Q: The target is a cation:proton antiporter regulatory subunit from Bacillaceae, possibly one domain of it.

Target sequence: MAFSDLIIEGCKVEKGAKSIGRTLGELAVRQNYDVTVIAIIKHNQDKLLNPGADALIEENDTLVLSGERNHLKKLSHQFL

Starting minibinder: SDKELREKVKSIIREAIRALEQGEPSIEPAEEALEIAAAYKFLKSGRKTIDLGPFKNASIKELKEILEEFLKELD

A: Every structure and binding outcome here is a computed prediction, not a measurement.

Q: What does L43K+T49S+D51N do to the binder?

A: It is predicted to bind worse. Leu43, in the binder's second helix, lies against target Ile41 and Lys47, while strand residues Thr49 and Asp51 sit by target Ile7. The variant has no reliable placement. Lysine may suit that partly hydrophobic surface poorly, but any of the substitutions could be responsible.

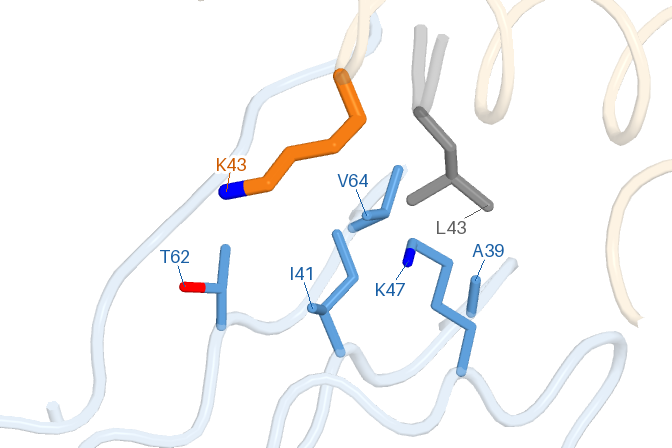
L43K near target Ile41 and Lys47, with the old side chain gray, the new one orange and target residues blue. In every panel, a dashed line is a polar contact in that particular model; some don't hold up in repeat predictions, and the text doesn't count them.

Q: And I36E+K56R?

A: Predicted binding is worse. Binder Ile36, in the second helix, covers target Leu49, and loop residue Lys56 forms a salt bridge with target Glu68. No dependable complex emerges. Arginine keeps the positive charge, so putting a carboxylate against leucine is the likelier problem.

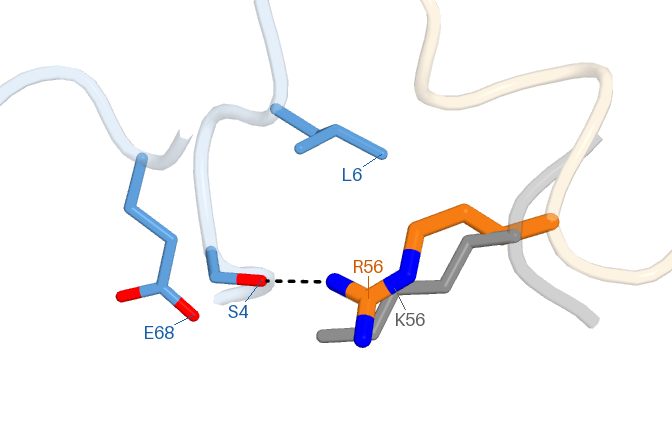
K56R with target Ser4, Leu6 and Glu68.

Q: How does A39D+I50P fare?

A: This pair is also predicted to bind worse. Binder Ala39 rests on target Ile38, and the backbone of binder Ile50 hydrogen-bonds to that of target Ile8, pairing two strands. The variant's position is uncertain. Aspartate could bury a charge, and proline lacks the backbone NH used in strand pairing.

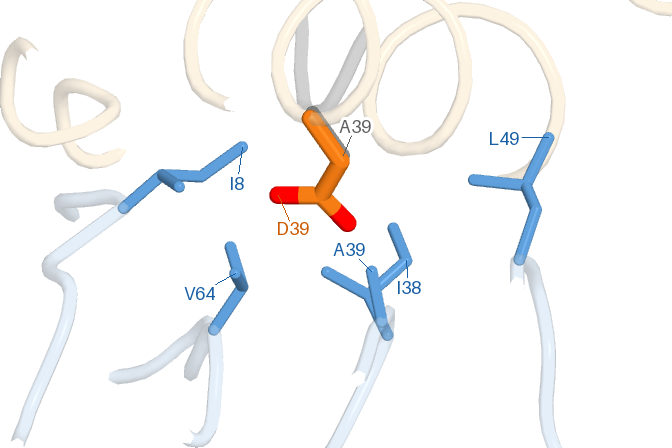
A39D, laid onto the earlier design's pose, near target Ile8, Ile38 and Val64.

Q: What about I36L+I50K?

A: Worse binding is predicted, with no trustworthy model of the complex. Leucine stays hydrophobic but changes the shape presented to target Leu49. Lysine can still make the backbone bond to target Ile8, though it favors strands less than isoleucine and may be repelled by target Arg69.

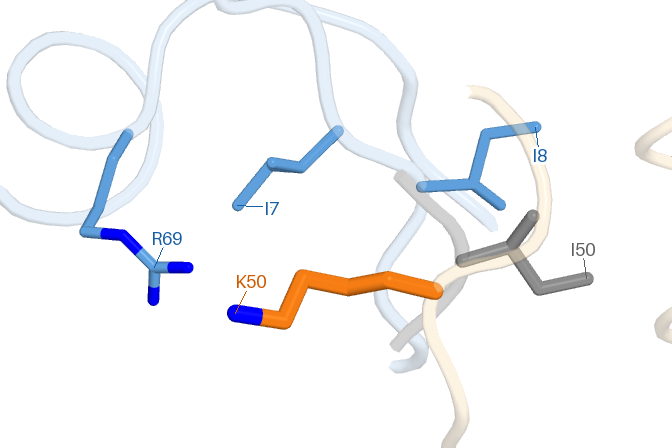
I50K with target Ile7, Ile8 and Arg69.

Q: What happens with D2G?

A: Predicted binding is about the same. Position 2, at the start of the binder's first helix, makes no lasting target contact as either aspartate or glycine. The starting design remains the reference, the best so far, which each trial builds on and is compared with.

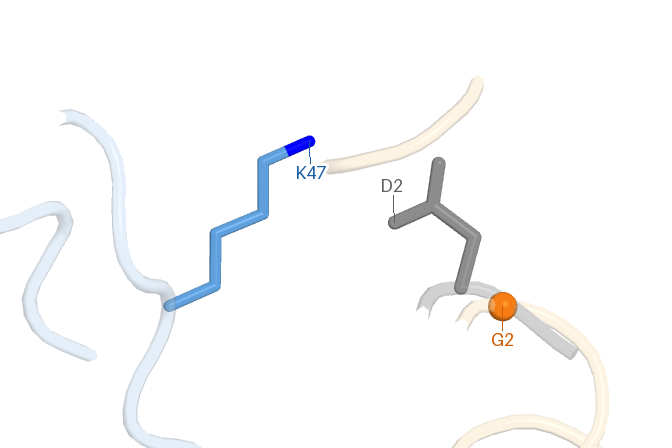
D2G with target Lys47.

Q: And A39L?

A: On its own, it is predicted to bind worse. Binder Ala39 fits against target Ile38, whereas the leucine variant finds no convincing placement. Since both are hydrophobic, size is the probable cause: the helix seems to lie too close to the target for a larger side chain.

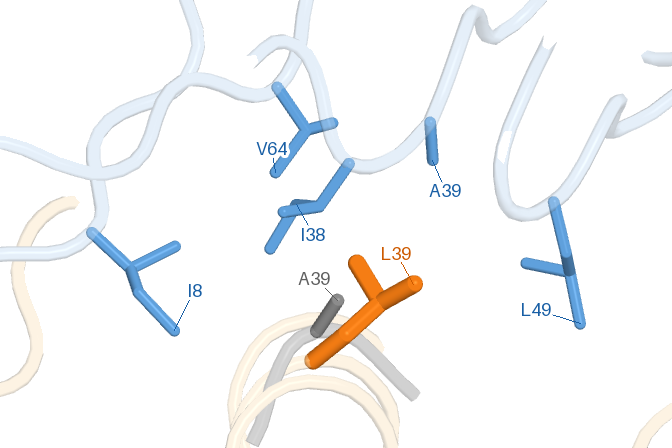
A39L among target Ile8, Ile38, Leu49 and Val64.

Q: What comes of L5G+F42W+K56D?

A: The prediction is worse binding, and the docking becomes unreliable. Glycine removes the binder side chain touching target Leu49. Tryptophan enlarges the ring that second-helix Phe42 sets against target Ile8, Glu9 and Val64. Aspartate reverses the charge facing target Glu68. Each could hurt, and the trial cannot separate them.

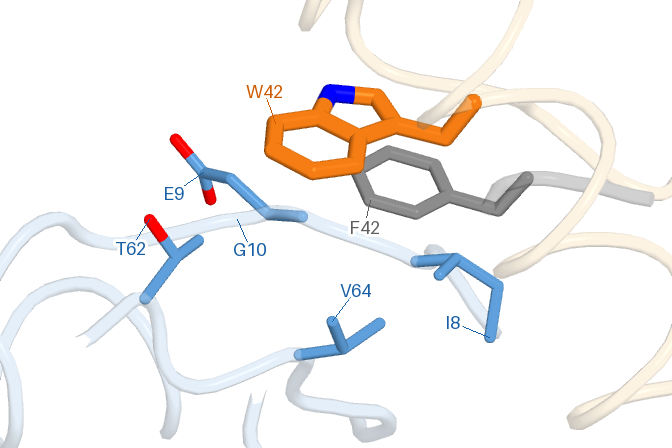
F42W near target Ile8, Glu9 and Val64.

Q: How about E35R?

A: It leaves predicted binding essentially unchanged. Glu35, in the binder's second helix, hydrogen-bonds to target Ser66, while arginine only grazes target Ile8, Ile38 and Ser66. Neither that bond nor the negative charge appears essential. The reference keeps Glu35.

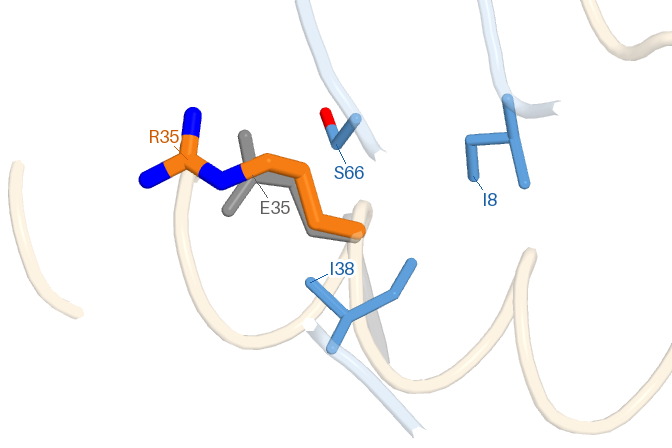
E35R with target Ile8, Ile38 and Ser66.

Q: What does T49E do?

A: This one is predicted to bind better, and it becomes the reference. On the binder's strand, Thr49 leans on target Ile7. Glutamate instead forms a salt bridge with target Arg69 and lies against target Glu9. The bridge presumably outweighs having two negative charges close together.

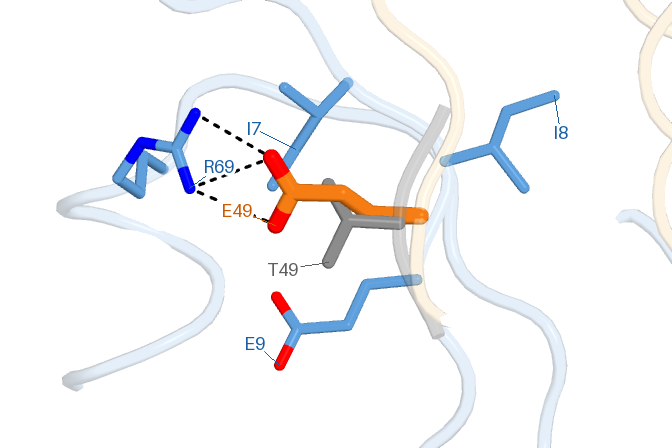
T49E with target Ile7, Glu9 and Arg69.

Q: And F42I+L43R+D51L?

A: Predicted binding is far worse. Binder Phe42 and Leu43 together cover a patch including target Ile8, Ile41 and Val64, while Asp51 only brushes the target. The variant has no credible placement. Removing the ring and putting a positive charge near target Lys47 may spoil that patch, though neither is tested alone.

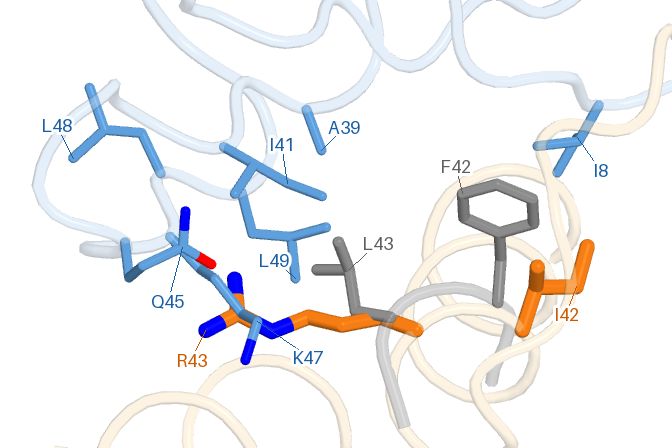
L43R and F42I, laid onto the earlier design's pose, near target Ile8, Ile41 and Lys47.

Q: What is the effect of E32H?

A: The binder is predicted to bind better, so His32 joins the reference. Glu32, in the second helix, hardly reaches target Asn50, whereas histidine, whose ring can donate or accept, hydrogen-bonds to it. Elsewhere, binder Lys8 gains a hydrogen bond to the backbone of target Leu49, and binder Gly53 loses a backbone bond with target Leu6. The gain may partly reflect this resettling.

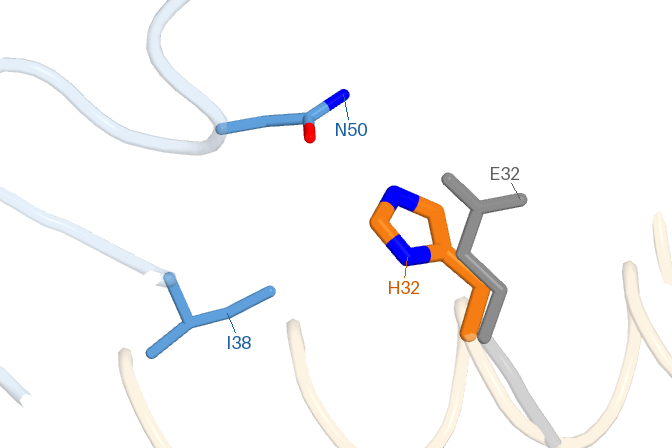
E32H with target Ile38 and Asn50.

Q: How does I13L+G53M turn out?

A: Better binding is predicted, and both are carried forward. Position 13, in the binder's first helix, has no consistent target contact either way. In the loop after the strand, Gly53 scarcely meets target Leu6, while methionine lies against target Asp5 and Leu6. That added packing is the likelier explanation, although Leu13 could act through the fold.

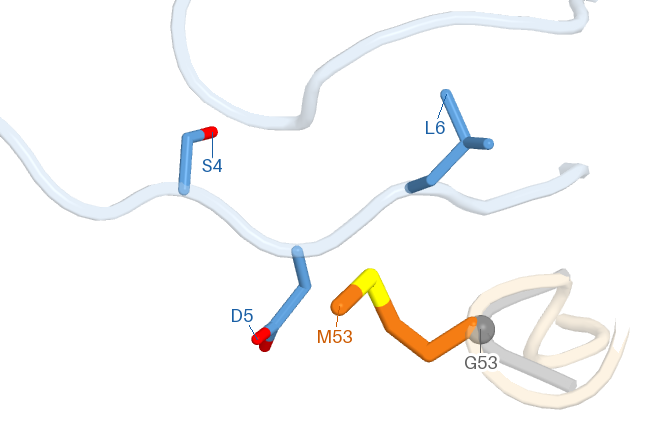
G53M with target Ser4, Asp5 and Leu6.

Q: What about H32E+E35F+E49V?

A: It is predicted to bind far worse, and no firm placement is found. The substitutions remove the binder side chains that bond to target Asn50, Ser66 and Arg69. Two of them undo earlier gains, which probably contributes. The share of the bulky Phe35 is unknown.

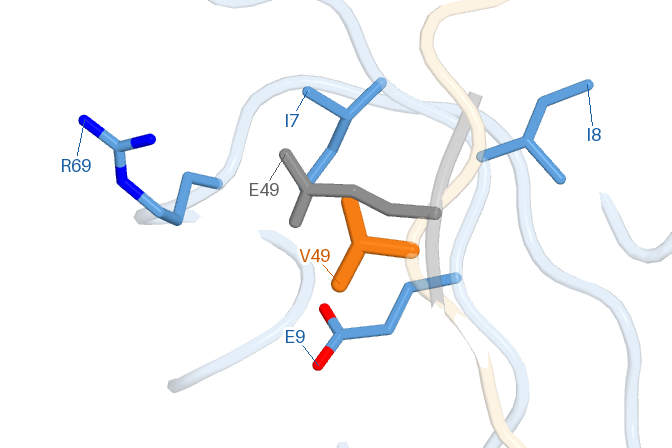
E49V with target Ile7, Glu9 and Arg69.

Q: And H32S alone?

A: Predicted binding gets worse. Binder His32 hydrogen-bonds to target Asn50, but serine holds no regular contact, even as binder Leu43 and Glu49 pick up some packing. With glutamate also doing worse here, polarity alone seems insufficient, and histidine's reach and geometry probably matter. His32 stays.

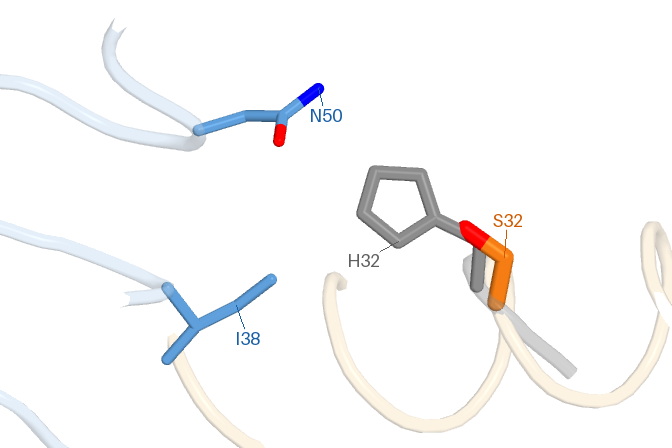
H32S with target Ile38 and Asn50.

Q: What does E31F+K44M bring?

A: The pair is predicted to bind better and enters the reference. Neither Glu31 nor Lys44, both in the binder's second helix, keeps a target contact. Phe31 lightly touches target Leu6, and Met44 rests against target Lys47. Binder Asp2 also gains a salt bridge with that lysine, and binder Leu43 reaches target Ala39. Replacing a positive charge near Lys47 with a nonpolar chain may help, but the credit cannot be divided.

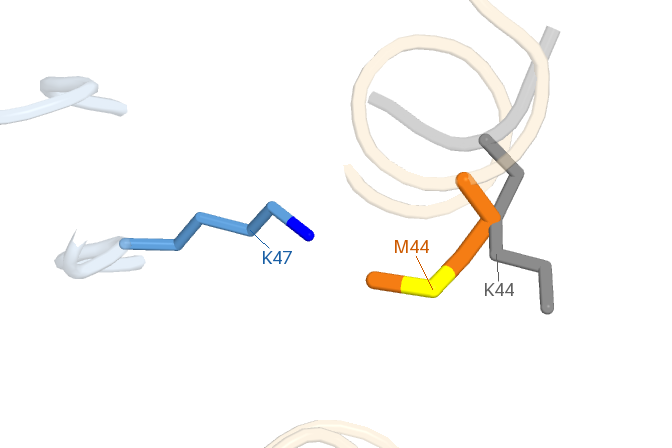
K44M with target Lys47.

Q: How does F42M+I50V+D75Q compare?

A: It too is predicted to bind better, and all three are kept. Binder Phe42 spans target Ile8, Glu9, Gly10 and Val64, while methionine contacts only Ile8. Val50 preserves the backbone bond to target Ile8, and the binder's terminal position 75 stays out of contact. Binder Lys8 now packs against target Leu49 and binder Ala39 against target Ile8, but the Asp2 salt bridge and some Leu43 packing disappear. Smaller side chains may let the helix settle differently, though the contacts do not clearly explain the gain.

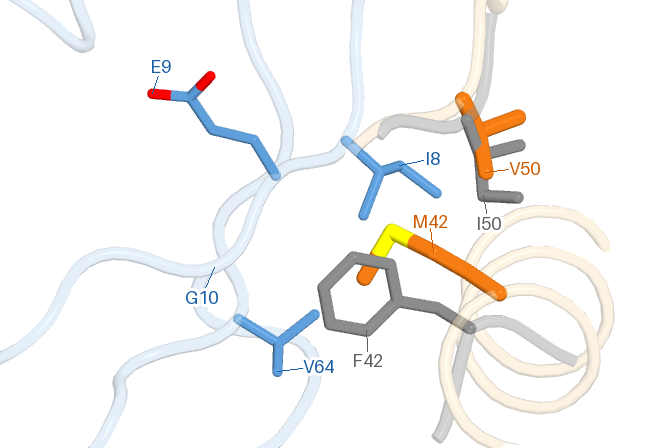
F42M and I50V with target Ile8, Glu9, Gly10 and Val64.

Q: And L43I?

A: No real change in binding is predicted. Binder Leu43 contacts target Ile41 and Val64, and isoleucine keeps both while adding target Lys47. Either branched hydrophobic residue seems to serve, and the reference retains leucine.

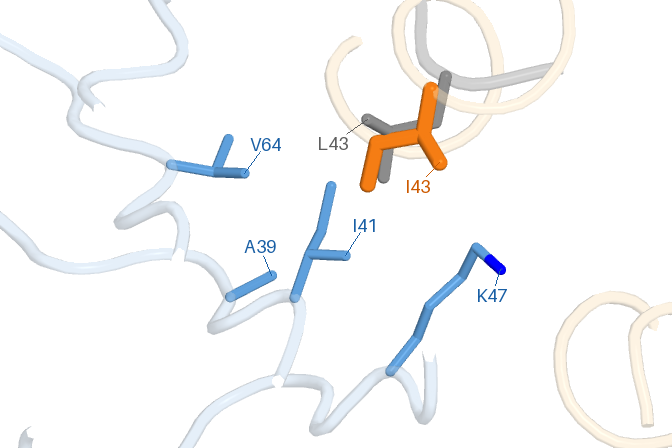
L43I with target Ile41, Lys47 and Val64.

Q: Which design is best overall?

A: The one carrying I13L+E31F+E32H+F42M+K44M+T49E+I50V+G53M+D75Q. It is predicted to bind far better than the starting design, with a confidently modelled interface.

Its sequence: SDKELREKVKSILREAIRALEQGEPSIEPAFHALEIAAAYKMLMSGRKEVDLMPFKNASIKELKEILEEFLKELQ

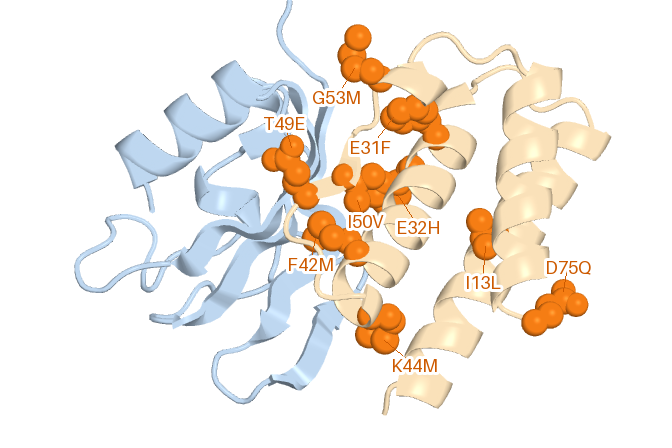
The whole final complex, with the target pale blue, the binder pale orange and side chains that differ from the start as orange spheres.

Q: What does this target want from a binder?

A: The predictions favor a strand paired with the target's, through the backbones of binder Val50 and Leu52 to target Ile8 and Leu6. Valine or isoleucine suits position 50, and Leu52 and Met53 add nonpolar packing around target Leu6.

Alongside, they favor helices that cover the target's hydrophobic face: binder Leu5 and Ile36 on target Leu49, a small Ala39 and a flexible Met42 on target Ile8, and leucine or isoleucine at 43 on target Ile41 and Val64. Around that core, the best-supported polar choices are binder Glu49 for target Arg69 and binder His32 for target Asn50, each predicted to improve binding on its own. Binder positions 2 and 35 tolerate the single substitutions tried.

The predictions argue most directly against leucine's bulk at binder position 39 and serine at 32. They also disfavor charges at 36, 39 or 43, proline or lysine at 50, and tryptophan or isoleucine at 42, although those appear only in combination with other substitutions.